# Reading a nanobody interface on a SpoIIAA-like protein

The target is a SpoIIAA-like protein from Salinimicrobium, possibly a single domain of it.

Target sequence: MSHFQSSLNLPFTTFYFYENYVVSEPHEGIVIGDSEIDQIREICATHYSNKKFVYISHRINNFSVNPMVYKKLGEMKNMVGFGVVSQKVSSLNMAAFEKNFSKAPFEMFLDLEKAKGWIQKILTS

Starting nanobody, 113 residues: DVQLVESGGGLVQPGGSLRLSCAASESISSSRLTAWYRQGPGEQRELVAVIFKDGGPGYADSVKGRFTISRDNAKNMVYLLMSNLRPEDTAVYYCNRGYDSPWGQGTQVTVSS

This is the structural model for those sequences.
């Protein structure tokens, strides 16, 4: 993540902020639930304000997501896409299930470079 | 409508310390996170630290271990204690709560040998 504008280390994730997208790397063993999603929404709203952005979950570690959090995340009108990046089959299968709960465009990728290509397409649509 | 005012900046030598203050016109504990950003000459604003209403603090890699953000709800204040300051910490520091509210004037921190 050598080209980001800002980083932010939280107890449950590390964020890397770019101009039009943010990469989140959740920590080992955490659960993303209501408290965590509220913090994610608050910091993304602070950083991006009303600017369109894409959220990328870069899933390096083992963690859990309560899929109902996607309802709250979908309330952010300027989050125009949600991407999951992982090389683990189990993580991608979990993401495929989570996709059913997302109102925003939601896609899965094997690497960050493919996700960046998608980010450019969704921001220009 | 919360108005945020930054103060506490100044000139300090490398290795020195400063405490910045963010004063709010309304209770901070009842609403939202407070974030500190900084902007060096010719640079984009950089997120430095955050404190959540109900959570612990978060820090940028560039300042982790040197800066401490804290909150005093009774005084409607958020503080940024900056220790072991370096010339690259020279910037105008801003606090913000993520609304469409305009940025304040900030407080200048200059670290010079």
């Amino acid at each position: 993540m050598s080209h980001f504008q800002s980083s932010l280390n939280l107890p449950f994730t590390t964020f890397y902020f770019y101009e039009n997208y943010v990469v989140s790397e959740p920590h080992e063993g955490i659960v993303i639930g209501d408290s965590e999603i509220d913090q994610i929404r608050e910091i993304c709203a602070t950083h991006y304000s009303n600017k369109k952005f894409v959220y990328i979950s870069h899933r390096i570690n083992n963690f859990s997501v309560n899929p109902m959090v996607y309802k709250k995340l979908g309330e952010m009108k300027n989050m125009v896409g949600f991407g999951v990046v992982s090389q683990k089959v189990s993580s991608l299968n979990m993401a495929a299930f989570e996709k059913n709960f997302s109102k925003a465009p939601f896609e899965m990728f094997l690497d960050l470079e493919k996700a960046k290509g998608w980010i450019q397409k969704i921001l220009t649509s | 409508d919360v108005q945020l005012v930054e103060s506490g900046g100044g000139l300090v030598q490398p290795g020195g310390s400063l405490r910045l203050s963010c004063a709010a016109s309304e209770s901070i504990s009842s609403s939202r996170l407070t974030a500190w950003y900084r902007q060096g000459p010719g640079e984009q604003r950089e997120l430095v630290a955050v404190i959540f209403k109900d959570g612990g603090p978060g820090y940028a890699d560039s300042v982790k271990g040197r800066f401490t953000i804290s909150r005093d709800n009774a005084k409607n204040m958020v503080y940024l204690l900056m220790s072991n300051l370096r010339p690259e910490d020279t910037a105008v520091y801003y606090c913000n709560r993520g609304y469409d509210s305009p940025w304040g004037q900030g407080t200048q921190v200059t670290v010079s040998s």

The site on the target combines a helix face (Gln39, Glu42, Ile43, Thr46 and His47), strand residues (Gln5 through Leu10, Tyr16 and Phe17) and nearby loop residues (Pro11, Ser49 and Asn50). Numbering is sequential along each chain and follows no antibody scheme.

Every structure and every change in binding here is computed by a model, and none is measured. Each variant carries one mutation in the nanobody and is compared with the current lead, which at first is the starting design.

## CDR1, CDR2 and the helix face

If you change leucine 33 to isoleucine in CDR1, what do you expect for predicted binding? A decline. Leu33 rests against the target's Glu42, Ile43 and Thr46, and isoleucine reaches the same residues, while the binder's Lys53 gains a salt bridge to Glu42. These contacts do not explain the loss. Isoleucine branches closer to the backbone, so it may fit the helix less comfortably.

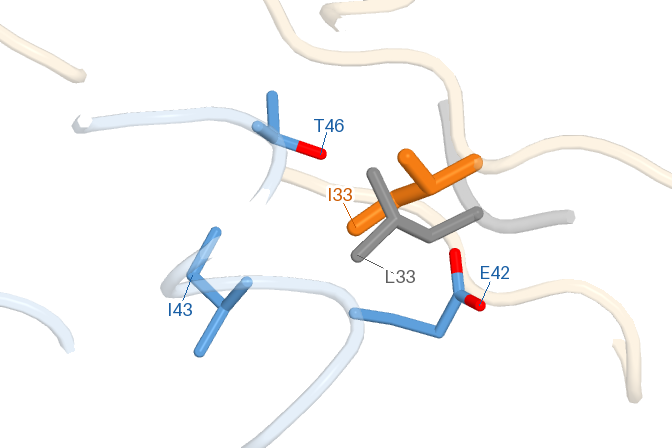
Leucine 33 to isoleucine, with the old side chain in gray, the new one in orange, and the target's Glu42, Ile43 and Thr46 in blue. Each close-up shows one of several predicted models, with close polar atoms joined by dashes; the text goes by what most predictions agree on, which may be fewer bonds.

Is predicted binding stronger or weaker with phenylalanine 52 to glutamate, in CDR2? Much weaker. The Phe52 ring lies against the target's Leu10, Gln39 and Glu42, and with glutamate the model finds no reliable way to dock the nanobody. Losing the ring probably costs nonpolar contact, and a negative charge beside Glu42 could add repulsion.

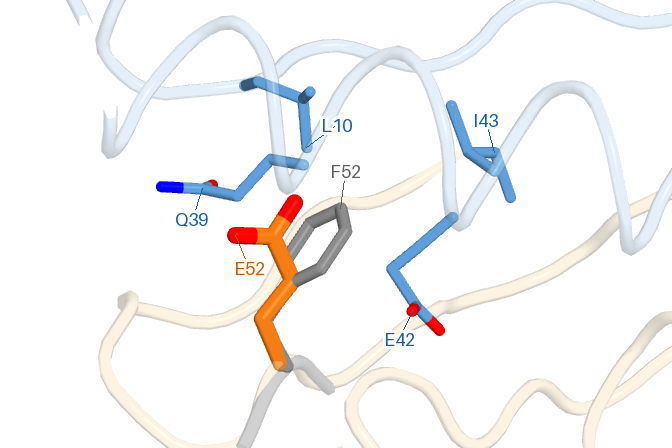
Phenylalanine 52 to glutamate, overlaid on the earlier design's pose, with the target's Leu10, Gln39, Glu42 and Ile43.

Does phenylalanine 52 to asparagine raise predicted binding? It doesn't; it lowers it sharply, and the binding arrangement is again uncertain. Asparagine is neutral, so charge cannot be the whole story here. A small polar amide seems a poor substitute for a ring against the target's Leu10.

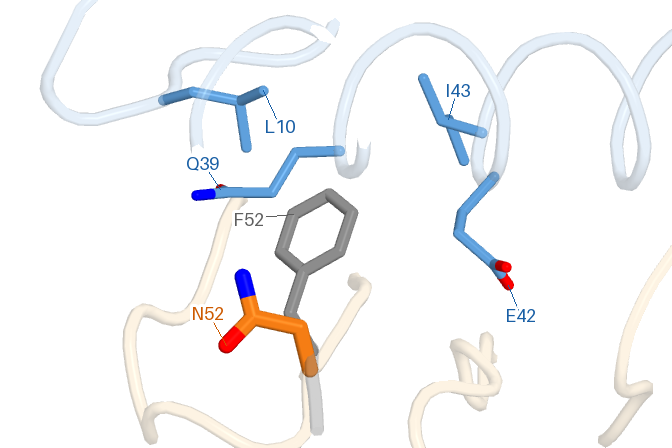
Phenylalanine 52 to asparagine, superposed on the earlier design's pose, beside the target's Leu10, Gln39, Glu42 and Ile43.

Does phenylalanine 52 to alanine sacrifice predicted binding strength? Yes, a great deal, and no dependable complex emerges. Alanine removes the ring without adding a polar group, which suggests that the ring's own contact with the target's Leu10, Gln39 and Glu42 matters.

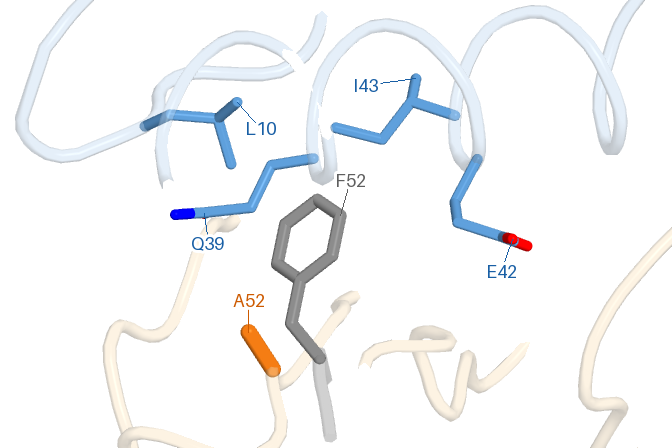
Phenylalanine 52 to alanine, with the target's Leu10, Gln39, Glu42 and Ile43.

## Along the strand and across the helix

Would swapping the current lead for the glycine 58 to lysine variant improve predicted binding? No, it is a large setback. Gly58, in CDR2, only grazes the target's Leu8, Asn9 and Leu10, and the lysine variant cannot be placed with confidence. Light contact need not mean spare room: glycine may be what lets the binder's backbone come so close to this strand.

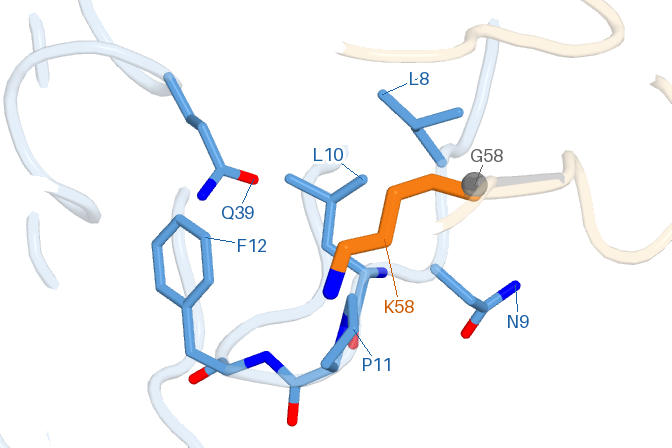
Glycine 58 to lysine, overlaid on the earlier design's pose, near the target's Leu8, Asn9, Leu10, Pro11, Phe12 and Gln39.

What would you anticipate from the model for alanine 35 to tyrosine? A steep decline in binding. Ala35, in CDR1, just brushes the target's Thr46, and with tyrosine there is no trustworthy docking. The likely reading is that a large ring has too little room between the nanobody and the helix.

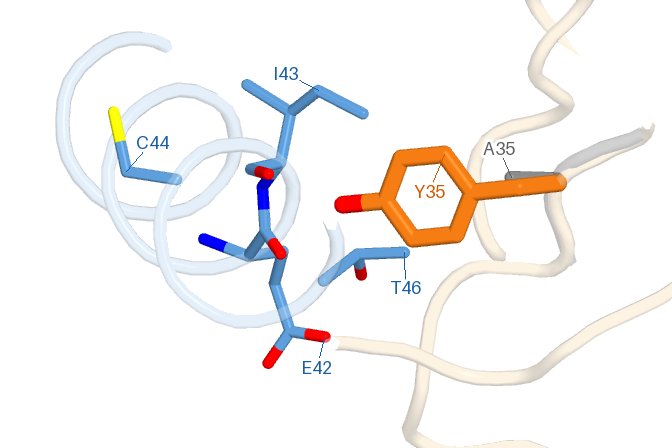
Alanine 35 to tyrosine, set on the earlier design's pose, with the target's Glu42, Ile43, Cys44 and Thr46.

Stronger or weaker: what is the prediction for valine 50 to leucine? Far weaker. Val50, in CDR2, nestles against the target's Leu8 and Ile43, where strand and helix meet. Leucine is also hydrophobic and only one carbon larger, yet the model no longer settles on a binding geometry. This patch appears to select for shape as well as nonpolar chemistry.

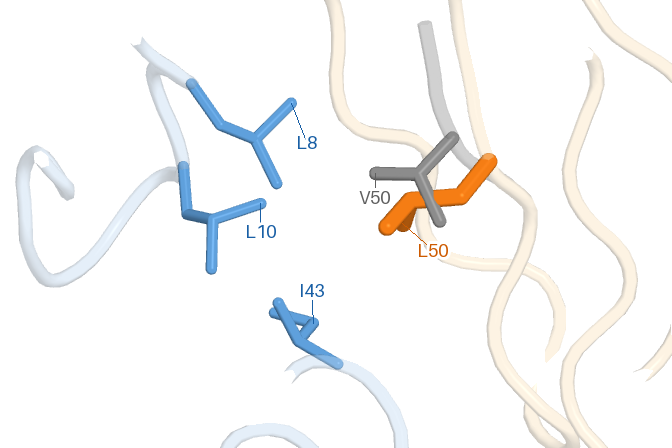
Valine 50 to leucine, with the target's Leu8, Leu10 and Ile43.

Can you say whether phenylalanine 52 to tryptophan raises predicted binding? It doesn't; binding falls a long way, and the complex becomes uncertain. Tryptophan keeps the aromatic character, but its double ring may be too broad for the space bounded by the target's Leu10, Gln39 and Glu42.

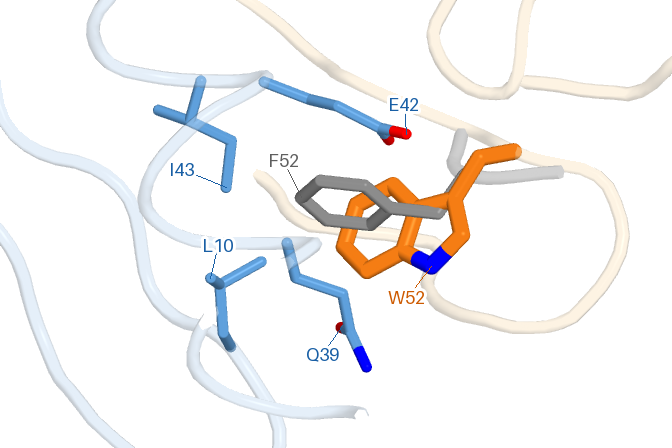
Phenylalanine 52 to tryptophan, among the target's Leu10, Gln39, Glu42 and Ile43.

Does phenylalanine 52 to tyrosine give up any predicted strength? Yes, the loss is large, with no reliable placement on the target. The only addition is a hydroxyl at the tip of the ring. That group may crowd the site, or become buried without a hydrogen-bond partner.

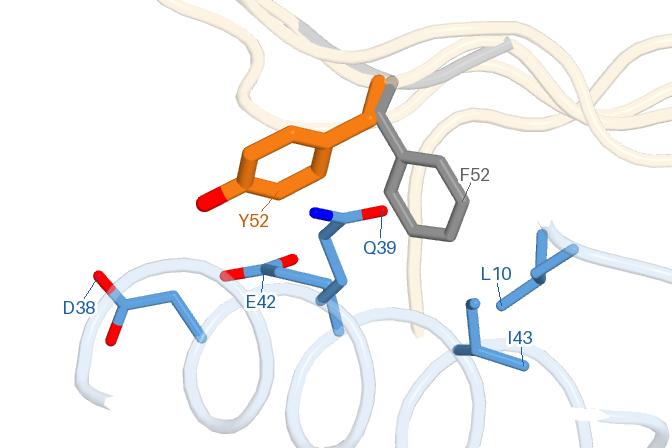
Phenylalanine 52 to tyrosine, with the target's Leu10, Asp38, Gln39, Glu42 and Ile43.

## CDR3 and its neighboring loops

Would the tyrosine 99 to isoleucine variant serve better than the current lead? Yes, predicted binding improves. Tyr99, in CDR3, makes only glancing contact with the target's Ser49, whereas isoleucine settles against the target's Ala45 on the helix. Elsewhere, the binder's Tyr37 stops leaning on the target's Thr46. A compact hydrophobic side chain plausibly suits alanine's methyl group well enough to outweigh that loss. This variant becomes the current lead, and Ile99 is carried forward.

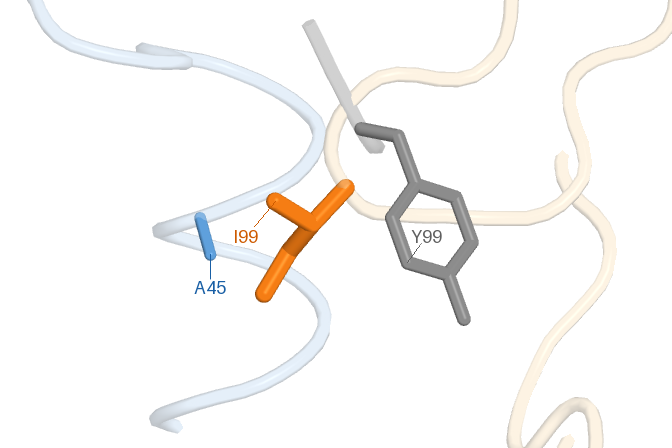
Tyrosine 99 to isoleucine, beside the target's Ala45.

If you try tyrosine 59 to serine in CDR2, what happens to predicted binding? It declines. Tyr59 hydrogen-bonds through its backbone to the target's Asn9, including a backbone-to-backbone bond, and serine keeps this pairing. The contacts therefore leave the decline unexplained. Perhaps a larger side chain helps hold this stretch of the nanobody in position.

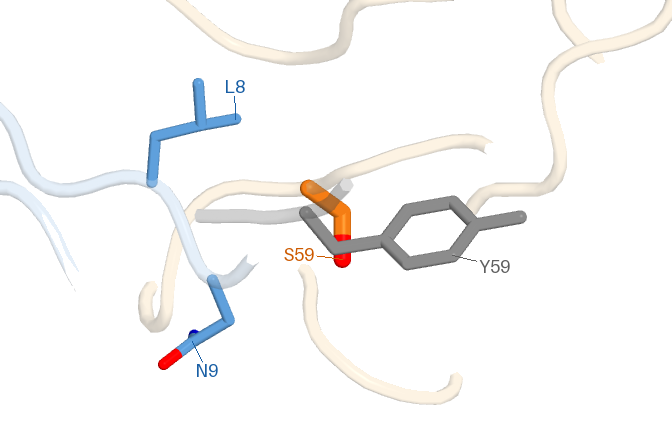
Tyrosine 59 to serine, with the target's Leu8 and Asn9.

Which word fits the predicted binding of leucine 33 to tyrosine, stronger or weaker? Weaker. Tyrosine still meets the target's Glu42 and Thr46 but loses Ile43. The binder's Tyr37 regains contact with Thr46 while losing its hydrogen bond to the target's His47, and the binder's Leu47 loses its backbone hydrogen bond to the target's Ser6. The bulkier ring may shift the whole nanobody. Together with the isoleucine result, this suggests that leucine's particular shape suits the helix.

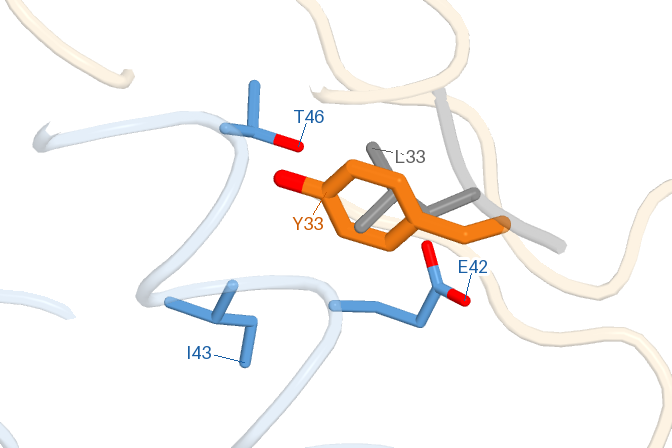
Leucine 33 to tyrosine, against the target's Glu42, Ile43 and Thr46.

Is phenylalanine 52 to isoleucine predicted to raise binding? No, it lowers it greatly, and the model cannot dock the variant convincingly. Isoleucine is hydrophobic, but it lacks the flat face that phenylalanine presents to the target's Leu10, Gln39 and Glu42. Since charged, polar, small, branched and larger aromatic replacements all lose heavily, this site seems to need a close match in both shape and chemistry.

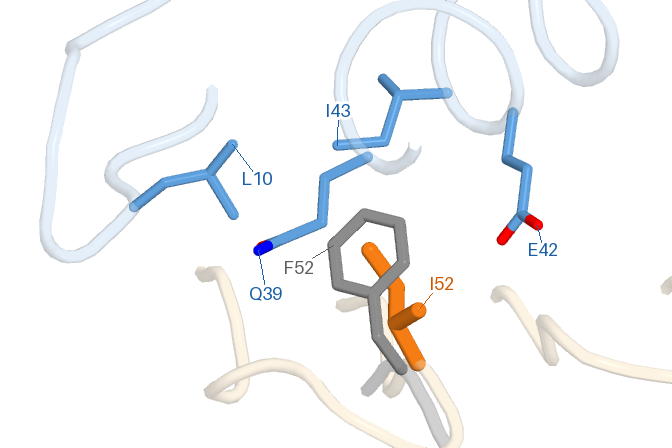
Phenylalanine 52 to isoleucine, with the target's Leu10, Gln39, Glu42 and Ile43.

Does arginine 32 to asparagine, in CDR1, cost predicted binding strength? Yes, it does. In the current lead, Arg32 lies against the target's Glu42, which the shorter asparagine hardly reaches. The backbone hydrogen bond from the binder's Leu47 to the target's Ser6 also disappears. A long, positive side chain probably suits this acidic part of the helix better than a short, neutral one.

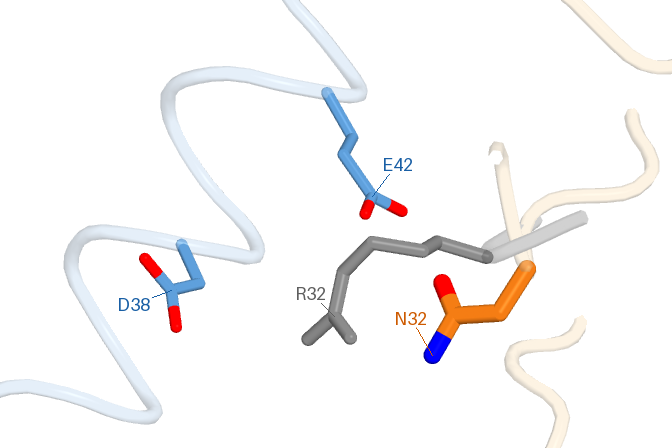
Arginine 32 to asparagine, near the target's Asp38 and Glu42.

## Around Thr46 and the strand edge

Would replacing the current lead with the asparagine 96 to aspartate variant help predicted binding? No, it is a major setback. Asn96, in CDR3, sits in marginal contact with the target's Thr46, and with aspartate the complex cannot be modelled reliably. The two side chains are nearly the same shape, so charge is the likely culprit: a carboxylate is costly to shield from water without a positive partner.

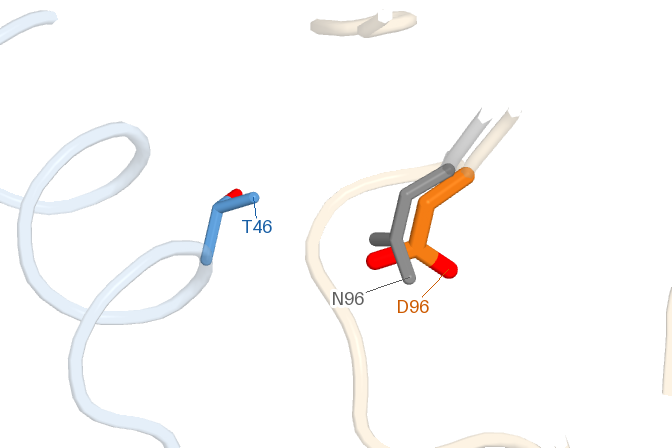
Asparagine 96 to aspartate, with the target's Thr46.

What predicted outcome would you anticipate for proline 57 to threonine, in CDR2? A large improvement. Both residues merely skim the target's Asn9, Leu10 and Pro11, so direct contact does not account for it. Elsewhere, the binder's Asp54 gains a hydrogen bond to the target's Gln39, while its Arg32 comes away from the target's Glu42. Proline restricts the backbone, and releasing it may let CDR2 settle into a better position. This variant becomes the current lead, carrying both Thr57 and Ile99.

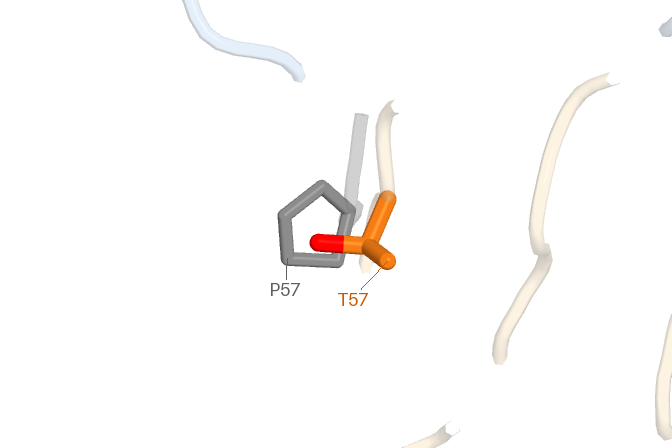
Proline 57 to threonine, with no target residue close enough to be drawn.

Does asparagine 96 to tyrosine make predicted binding stronger or weaker? Stronger. In the current lead, Asn96 has no consistent contact with the target. Tyrosine lies against the target's Thr46 and hydrogen-bonds to its Ser49. A neutral ring with a polar tip appears to offer both reach and a suitable partner for serine, without the charge that aspartate brings. Tyr96 joins Thr57 and Ile99 in the current lead.

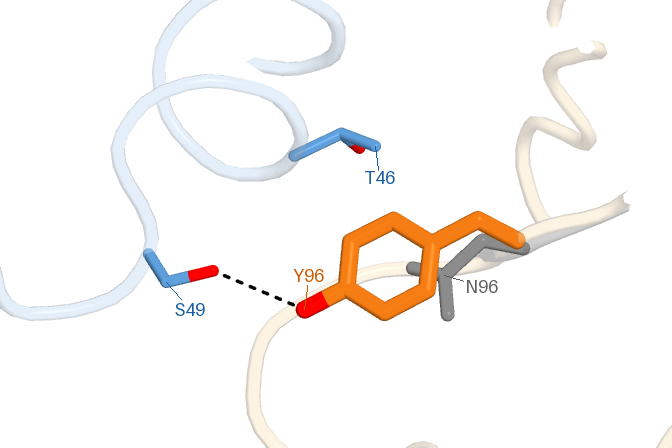
Asparagine 96 to tyrosine, with the target's Thr46 and Ser49.

Can you say whether tyrosine 59 to methionine raises predicted binding? It doesn't; binding is about level. Methionine keeps the backbone hydrogen bonding to the target's Asn9, just as serine does. Since serine lowers predicted binding and methionine preserves it, side-chain bulk may matter more than aromatic character, although the two are compared with different leads. The current lead keeps Tyr59.

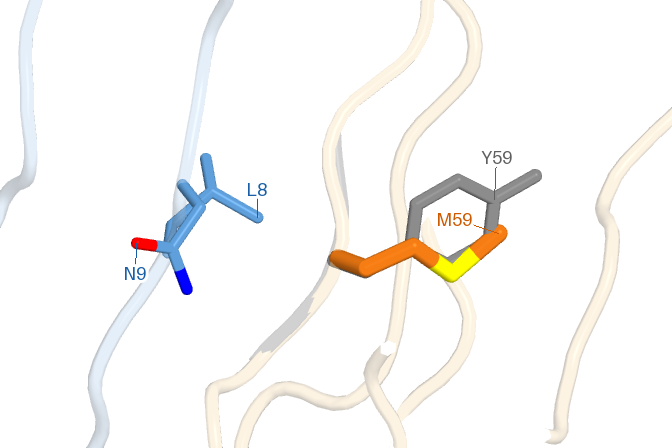
Tyrosine 59 to methionine, beside the target's Leu8 and Asn9.

## The whole interface

The best design overall combines proline 57 to threonine, asparagine 96 to tyrosine and tyrosine 99 to isoleucine. Its predicted binding is far better than the starting nanobody's, and the model is confident of its interface.

Final sequence: DVQLVESGGGLVQPGGSLRLSCAASESISSSRLTAWYRQGPGEQRELVAVIFKDGGTGYADSVKGRFTISRDNAKNMVYLLMSNLRPEDTAVYYCYRGIDSPWGQGTQVTVSS

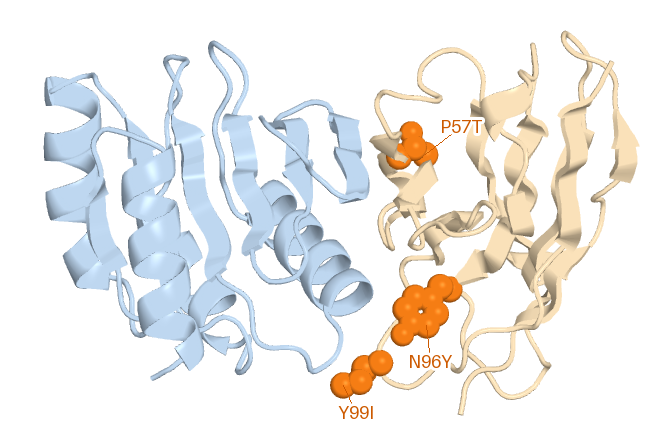
The whole final complex, with the target in pale blue, the nanobody in pale orange, and the side chains that differ from the start as orange spheres.

The predictions favor a closely fitted nonpolar center. The binder's Phe52 covers the target's Leu10, Gln39, Glu42 and Ile43, and every replacement tried loses heavily. Leu33 lies along the helix, Val50 meets the target's Leu8, and the framework's Leu47, never mutated here, contacts the target's Leu8, Phe17 and Ile43.

Hydrogen bonds surround that center in the modelled complex. Along the strand, the binder's Gln44 bonds to the target's Gln5, Leu47 to Ser6, Asp61 to Ser7 and Asn9, and Tyr59 to Asn9. Position 59 bonds through its backbone, yet seems to need a sizeable side chain such as tyrosine or methionine. On the helix, the binder's Tyr37, Lys53 and Asp54 bond to the target's His47, Glu42 and Gln39, respectively.

In the binder's loops, the predictions favor threonine over proline at 57, tyrosine at 96 to reach the target's Thr46 and Ser49, and isoleucine at 99, which in the final complex rests against the target's Ser49 and Asn50. They also prefer arginine to asparagine at 32, though its contact with the target's Glu42 does not persist. They argue against large side chains at 35 and 58, a negative charge at 96, and even conservative-looking substitutions at 33, 50 and 52, where this target appears to want a particular shape.